# A helical minibinder for a glycogen-binding domain

The starting design is a 69-residue minibinder with three helices, the second and third of which lie against its target, an AMP-activated protein kinase glycogen-binding domain-containing protein from Verrucomicrobiota. All structures and binding effects here come from computation, not measurement.

Target sequence: MKWNRLRRKNMKTKGEKVYTSFELKAPSAEEVMVCGDFTEWESKARRLRRLKSGLWKATLKLPRGDHQYRFKVDGMWLNDPSCSGQIDNGLGGLNSIVTVE

Starting design: SEIERLREALRRLLARLEEVLARSGQSSAAARRMRRIIERNLREADDPAELRDEYDWFAQIVESIERQQ

This is the structural model for those sequences.
């Protein structure tokens, strides 16, 4: 598997922004936003689009590296349930981590 | 039956969700909306797969809110 990544080498350079998808299965939600370090948290939060299946999705270009984020679903803060990486946000809660490679 | 078990599980999850939302400081409008959606599924859902998807989503909400506390 590592060799397949090497065959696709150099599609991106360090520091270049990479398309990164955020997805949430939330069949009954009316609004889903992603808020992270890359949106200045709530200030420039991005709205996800709902697909027929009840899956919500947005694609953002992010620099390589780790980014912290959470979803805001109908006014409630939630971690990404598909994400195993989490970090203490210093306020008694957790943020999800996406690693952009 | 699977759907009856899922309905019972969802009722218990609703009770837990309301408790967690009250402790978390989430808005009462969000809590009311969630309750209405769960109650509609309890009344109207007759497809176990759809009900399971709703249960999984609400369970993830409860778990996420609890982790934030």
């Amino acid at each position: 598997m590592k060799w397949n990544r090497l065959r696709r080498k150099n599609m991106k350079t360090k520091g270049e922004k990479v398309y990164t998808s955020f997805e949430l299965k939330a069949p009954s939600a009316e609004e889903v936003m992603v808020c992270g370090d890359f949106t200045e948290w709530e200030s420039k939060a991005r709205r996800l689009r709902r697909l027929k299946s009840g899956l919500w999705k947005a694609t953002l270009k992010l620099p390589r590296g780790d980014h912290q984020y959470r979803f805001k679903v109908d006014g409630m803060w939630l971690n990404d349930p598909s994400c195993s990486g989490q970090i203490d946000n210093g306020l008694g809660g957790l943020n999800s981590i996406v690693t952009v490679e | 039956s699977e759907i009856e078990r899922l309905r019972e599980a969802l009722r218990r999850l609703l009770a837990r969700l309301e408790e967690v939302l009250a402790r978390s400081g989430q808005s009462s409008a969000a809590a009311r909306r969630m309750r209405r959606i769960i109650e509609r599924n309890l009344r109207e859902a007759d497809d176990p797969a759809e009900l399971r998807d709703e249960y999984d989503w609400f369970a993830q909400i409860v778990e996420s809110i609890e982790r934030q506390q």

Residues belong to the binder unless marked as the target's. On helix 2, A30 and M34 rest against target M76, R33 forms a salt bridge with target E30, and I37 meets target S28.

Along helix 3, D53 pairs with target K25, and E54 touches target P27 and hydrogen-bonds to target S28. W57 covers target A26, P27 and V73, Q60 meets target P81, and I61 lies on target M76 and L78. S64 and Q68 hydrogen-bond to the backbone of target N79 and W77, respectively.

Each mutant is made from and compared with the reference, the best design so far, which is initially the starting design.

## Helices 2 and 3 across the target surface

R33→Y/Q69→H appears to impair predicted binding to the target. In the reference, R33 pairs with target E30 and Q69 has no lasting partner, but the mutant cannot be placed reliably. Tyrosine lacks arginine's charge, so a lost salt bridge is a plausible cause, although the two replacements are not separated.

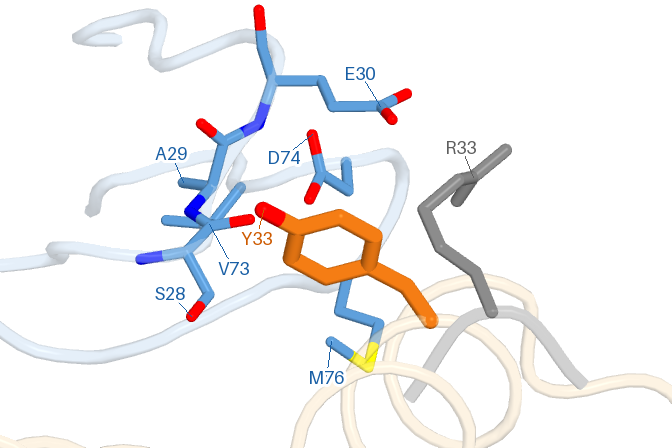
R33→Y, with the mutant laid onto the reference pose, showing the old side chain in gray, the new one in orange and target residues including E30, D74 and M76 in blue. Dashes in these pictures mark polar contacts in a single prediction; the text goes by what most predictions agree on, which may be fewer bonds.

After Q26→A/W57→I, the binder is expected to bind about as before, and the reference stays. Q26 only grazes target M76 and W77, and alanine makes no regular contact. I57 keeps target A26 but exchanges target P27 and V73 for target L24 and L78. The binder shifts, bringing F58 onto target S28 while A30 leaves target M76, so gains may offset losses.

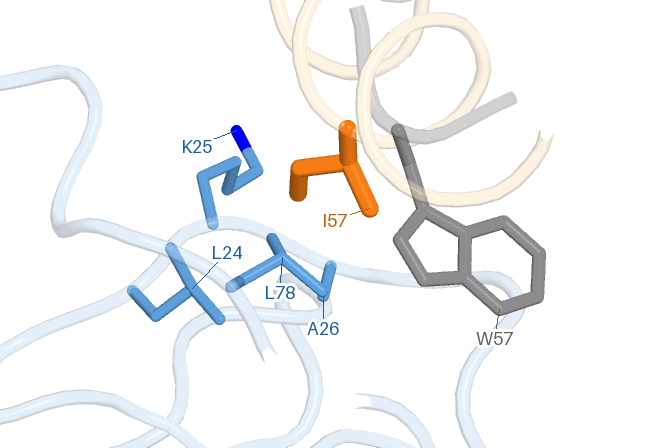
W57→I beside target L24, K25, A26 and L78, with the old binder laid onto the new pose.

In silico, I37→F/E54→W should lower affinity for the target. Both original residues contact target S28, and the mutant has no dependable binding geometry. The large rings may crowd that loop, and tryptophan cannot accept a hydrogen bond as glutamate does, but neither replacement can be blamed alone.

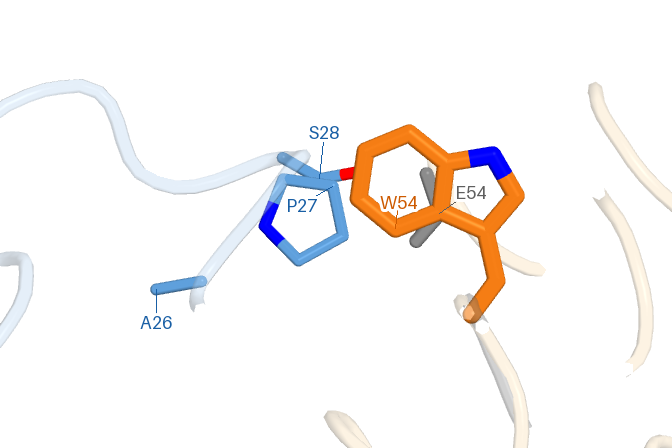
E54→W near target A26, P27 and S28, with the mutant laid onto the reference pose.

Predicted binding after R67→L/Q69→R is about the same, and the pair is not kept. R67 skims target Q86, G92 and L94, while leucine skims target G92 and G93. The new R69 just reaches target G92. Such glancing contacts suggest that these positions contribute little.

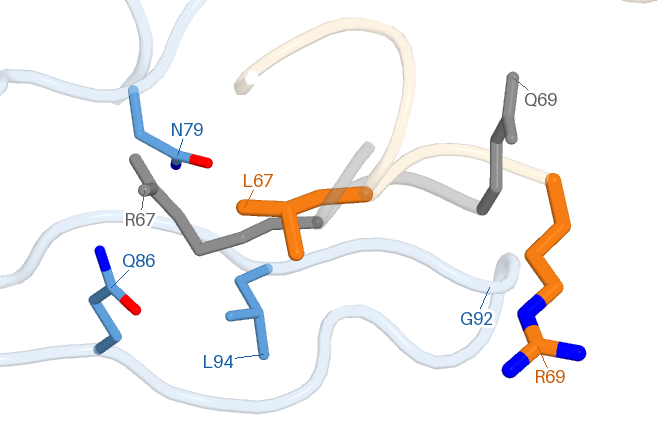
R67→L/Q69→R near target N79, Q86, G92 and L94.

R33→D appears to weaken predicted binding. The model finds no trustworthy placement for this mutant, so the explanation rests on chemistry. A short, negative side chain replaces the long, positive partner of target E30 and may repel it. Like the tyrosine mutant, this suggests a preference for positive charge here.

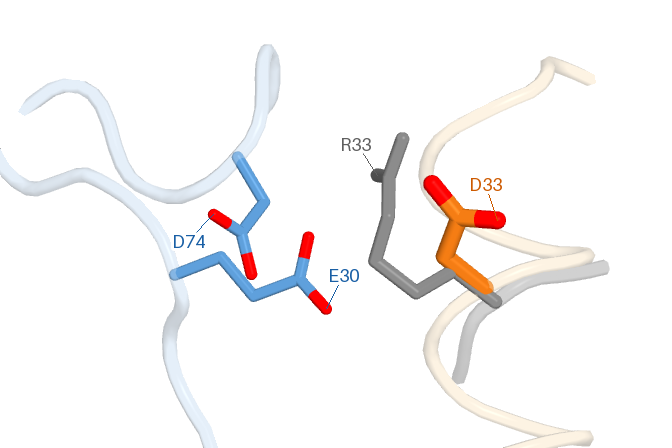
R33→D with target E30 and D74.

After W57→F, the binder is predicted to bind much as before, leaving the reference unchanged. Phenylalanine still covers target A26, P27 and V73 and also reaches target S28, while Q68 loses its hydrogen bond to the target W77 backbone. A smaller ring seems sufficient for this largely nonpolar patch.

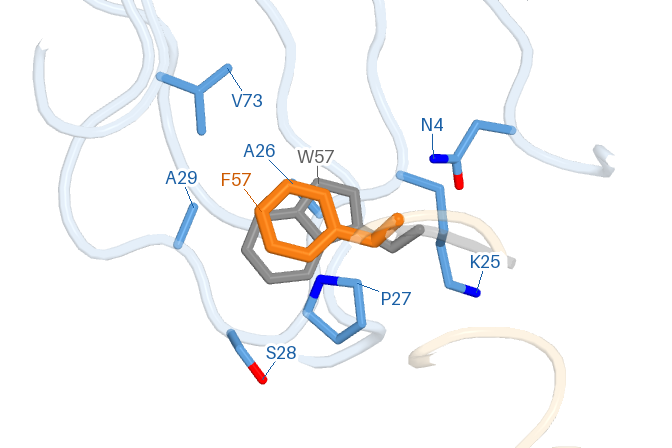
W57→F among target residues including A26, P27, S28 and V73.

In silico, E54→N should raise affinity greatly, and this mutant becomes the reference. Asparagine keeps the hydrogen bond to target S28 but no longer presses on target P27. Farther away, Q26 now lies against target W77 and bonds to its backbone, and A30 gains target G75. A shorter, neutral partner for the serine may let the whole binder settle more closely. Notice how far the effects of one replacement can travel.

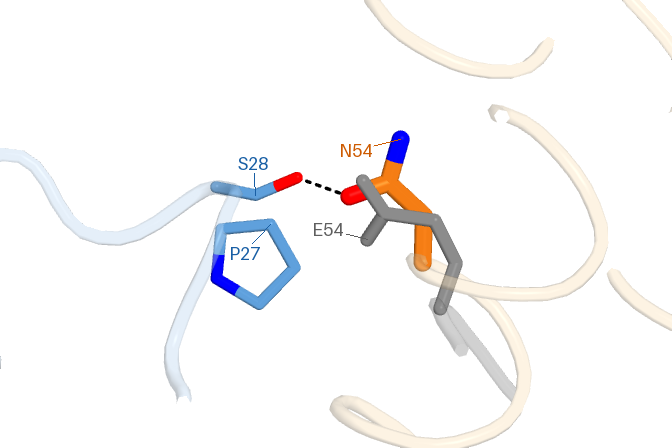
E54→N beside target P27 and S28.

Binding after A29→E/S64→Q is predicted to be stronger, so both replacements join the reference. Q64 preserves the hydrogen bond to the target N79 backbone and lays its longer side chain along target L78 and N79, although F58 leaves target S28. Position 29 has no regular partner before or after. The contacts point toward glutamine, but an indirect contribution from E29 remains possible.

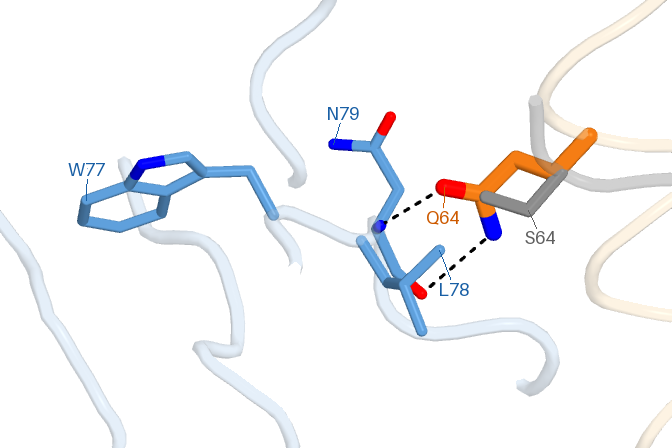
S64→Q beside target W77, L78 and N79.

## Around target E30 and M76

I37→D appears to impair modelled binding severely. In the reference, I37 lies across target S28, E30 and D74, whereas aspartate hardly reaches the serine. L21 and Q26 also come off target M76, and Q26 loses its backbone hydrogen bond. The likely problem is lost packing combined with a negative charge near acidic target residues.

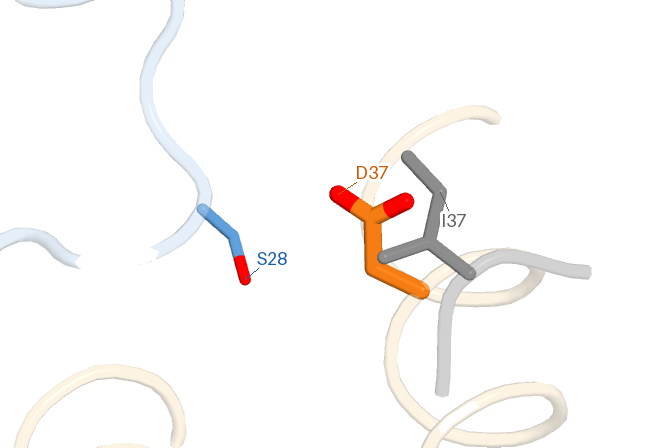
I37→D near target S28, with the old binder laid onto the new pose.

After A30→G/I37→L, the binder is expected to bind far more loosely. Glycine gives up alanine's close fit on target G75 and M76, and leucine retains only target S28. The salt bridge from R40 to target E30 and the bond from Q26 to target W77 also disappear. Glycine may loosen the helix, and leucine's different branching may fit poorly; either could account for the loss.

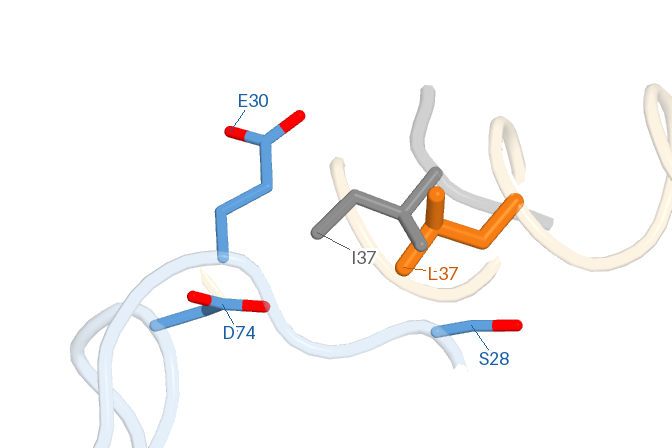
I37→L with target S28, E30 and D74.

In silico, R40→H/Q68→H should lower affinity. Histidine, shorter than arginine and mostly uncharged, does not maintain the salt bridge from position 40 to target E30. At position 68, a hydrogen bond to target N79 gives way to faint contacts with target N79, G92, G93 and L94. Either lost polar interaction could matter.

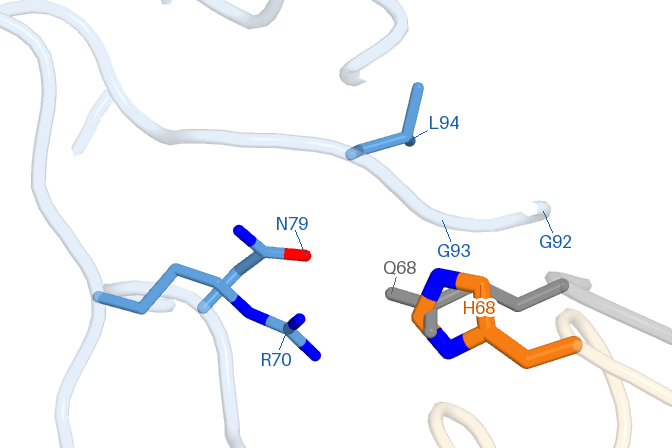
Q68→H near target R70, N79, G92, G93 and L94.

Computed binding after Q26→K is much weaker. Glutamine rests on target M76 and W77 and bonds to the latter's backbone, while lysine finds no lasting partner. R33 also leaves target E30 for target D74 and M76. The neutral amide seems to anchor the binder's loop. Alanine may have been tolerated earlier because Q26 was then scarcely engaged, so a position's importance can change with the reference.

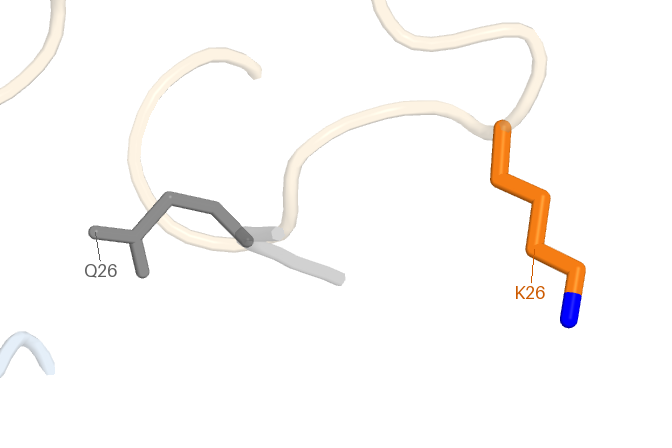
Q26→K, with no target residue close enough to be drawn.

Q26→T/D53→W appears to impair predicted binding greatly, and the mutant's position on the target is uncertain. Threonine may be too short to reproduce glutamine's bond to the target W77 backbone. D53 only brushes target K25 and P27 in the reference, but tryptophan adds bulk and removes a negative charge near that lysine. The two effects cannot be disentangled.

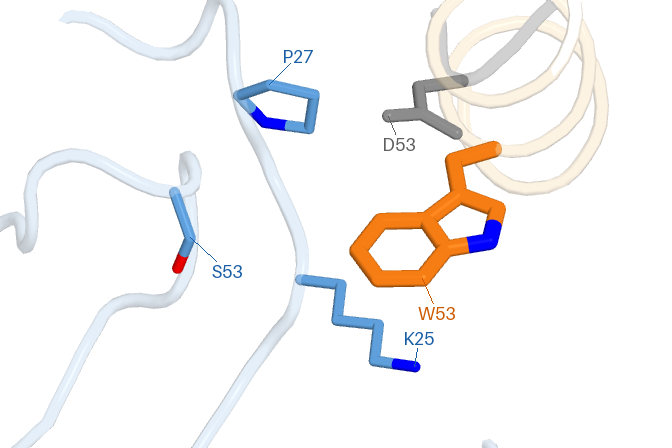
D53→W with target K25, P27 and S53.

After R40→P, the binder is predicted to bind more loosely. The salt bridge to target E30 vanishes, Q26 comes off target M76, and A30 leaves target G75. Proline may distort helix 2, though the missing charge pair is the explanation shared with the histidine mutant.

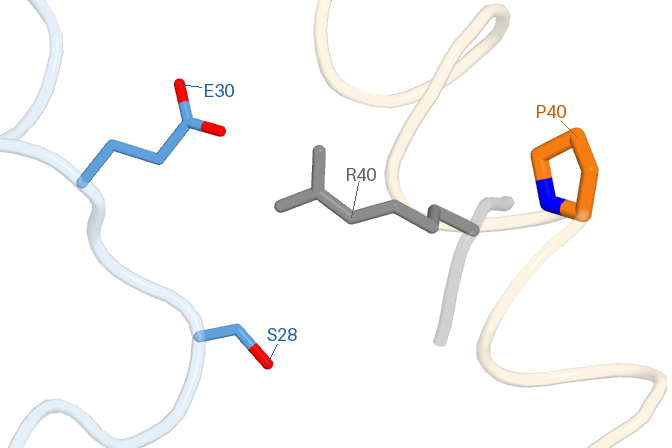
R40→P near target S28 and E30.

In silico, L21→M/A31→I should reduce affinity. Methionine touches target M76 as leucine does, position 31 remains without a regular partner, and I61 even gains contact with target M76. The contacts do not explain this result.

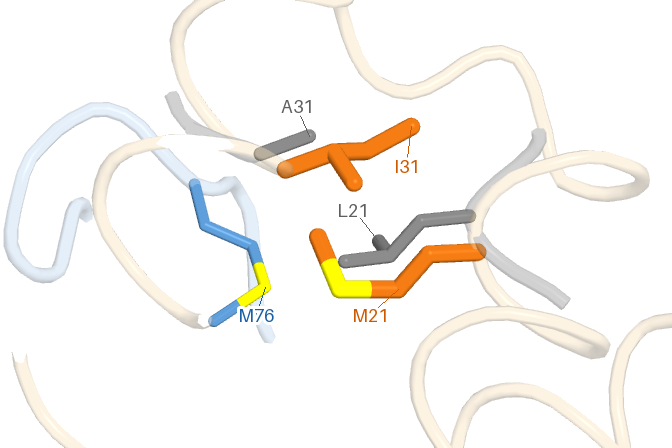
L21→M/A31→I with target M76.

## Around target P27, S28 and V73

Binding after W57→Y/F58→L is expected to be stronger, and both replacements pass into the reference. W57 spreads over target L24, A26, P27, V73 and L78, whereas tyrosine keeps just target A26 and P27. Leucine loses the light touch of F58 on target S28. The smaller footprint offers no clear reason for the gain, and neither replacement can take the credit alone.

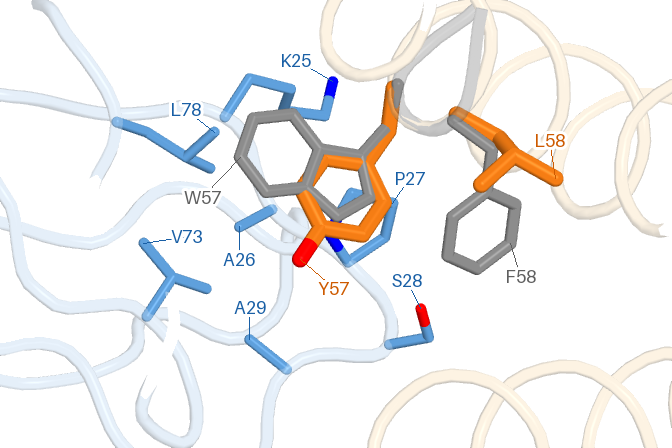
W57→Y/F58→L among target residues including A26, P27, S28, V73 and L78.

I37→T/N54→G appears to impair computed binding sharply. Threonine keeps target E30 but loses target S28 and D74, and glycine has no side chain to bond with target S28. N41 takes up a hydrogen bond to that serine and R33 gains a salt bridge to target E31, apparently without compensating. Reduced packing, the missing amide and a more flexible helix could all contribute.

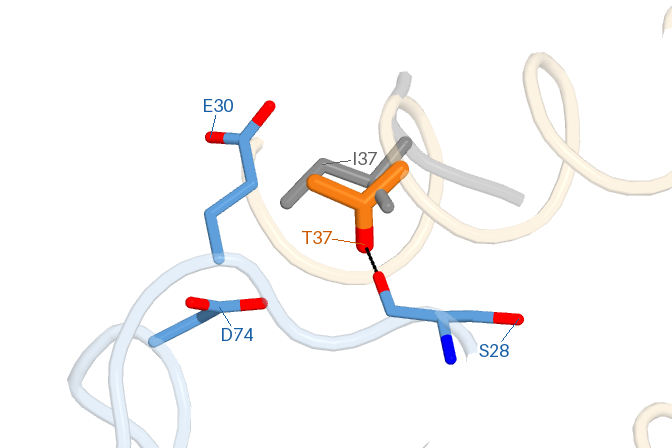
I37→T with target S28, E30 and D74.

After N41→L/I61→F, the binder is predicted to bind much more loosely. Leucine loses the faint contact of N41 with target S28. Phenylalanine keeps target M76 and L78 and adds target V73, but Q26 loses its hold on target M76 and W77, and A30 leaves target G75. The larger ring may prop the binder away from this stretch, although its effect is not isolated.

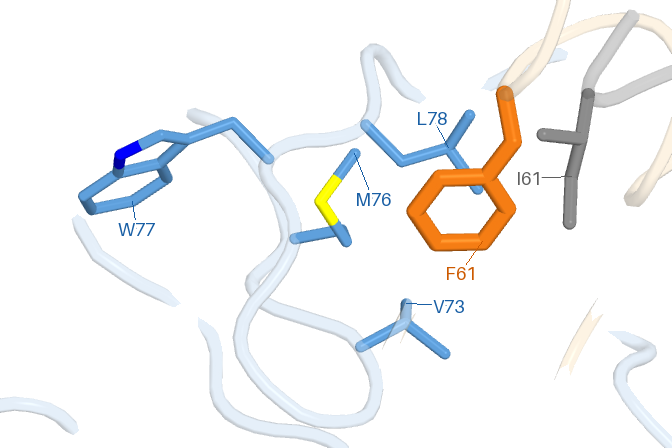
I61→F beside target V73, M76, W77 and L78.

In silico, N54→T/Q60→N should lower affinity for the target. Threonine only grazes target P27 and S28, without asparagine's hydrogen bond, while position 60 still meets target P81. The lost bond is the more visible explanation, perhaps because threonine's hydroxyl has less reach, but shortening Q60 may also count.

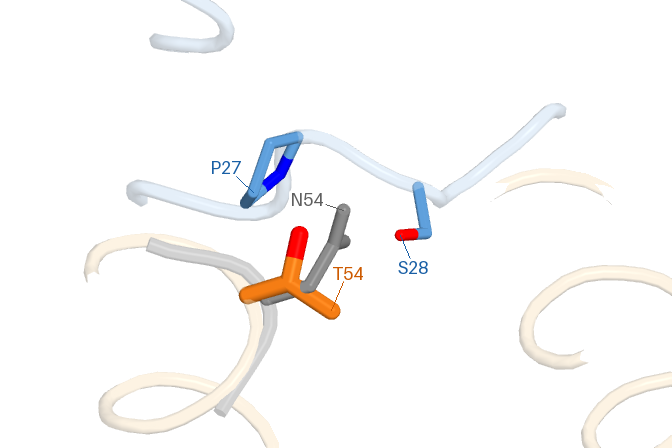
N54→T beside target P27 and S28.

## The interface as a whole

The best design overall carries A29→E/E54→N/W57→Y/F58→L/S64→Q. It is predicted to bind far better than the starting design, and its interface is modelled with confidence.

Final design: SEIERLREALRRLLARLEEVLARSGQSSEAARRMRRIIERNLREADDPAELRDNYDYLAQIVEQIERQQ

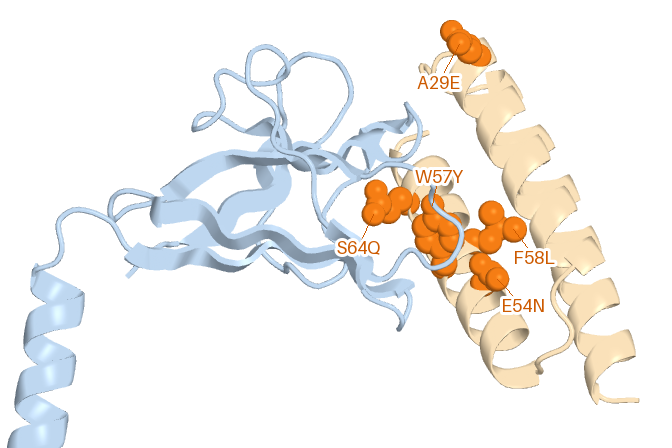
The final complex, with the target in pale blue, the binder in pale orange and the side chains that differ from the start as orange spheres.

The predictions favor a binder that surrounds target M76 with modestly sized nonpolar side chains: L21, A30, M34 and I61. Around this patch they favor neutral amides that form hydrogen bonds, with Q26 at the target W77 backbone, Q64 and Q68 at target N79, and N54 at target S28. Asparagine at 54 is the only gain traced to a single replacement.

Near the acidic target E30 and D74, the preferred arrangement is isoleucine at 37 flanked by arginines at 33 and 40, while D53 supplies the opposite charge for target K25. Position 57 accepts several hydrophobic or aromatic side chains near target A26, and tyrosine together with L58 fares best.

The predictions argue against acidic residues at 33 or 37, lysine at 26 and proline at 40. Less certainly, since the evidence comes from paired replacements, they also disfavor glycine at 30 or 54, other shapes at 37, and large rings at 54 or 61. Above all, they favor side chains that fit locally while leaving the surrounding hydrogen bonds and salt bridges in place.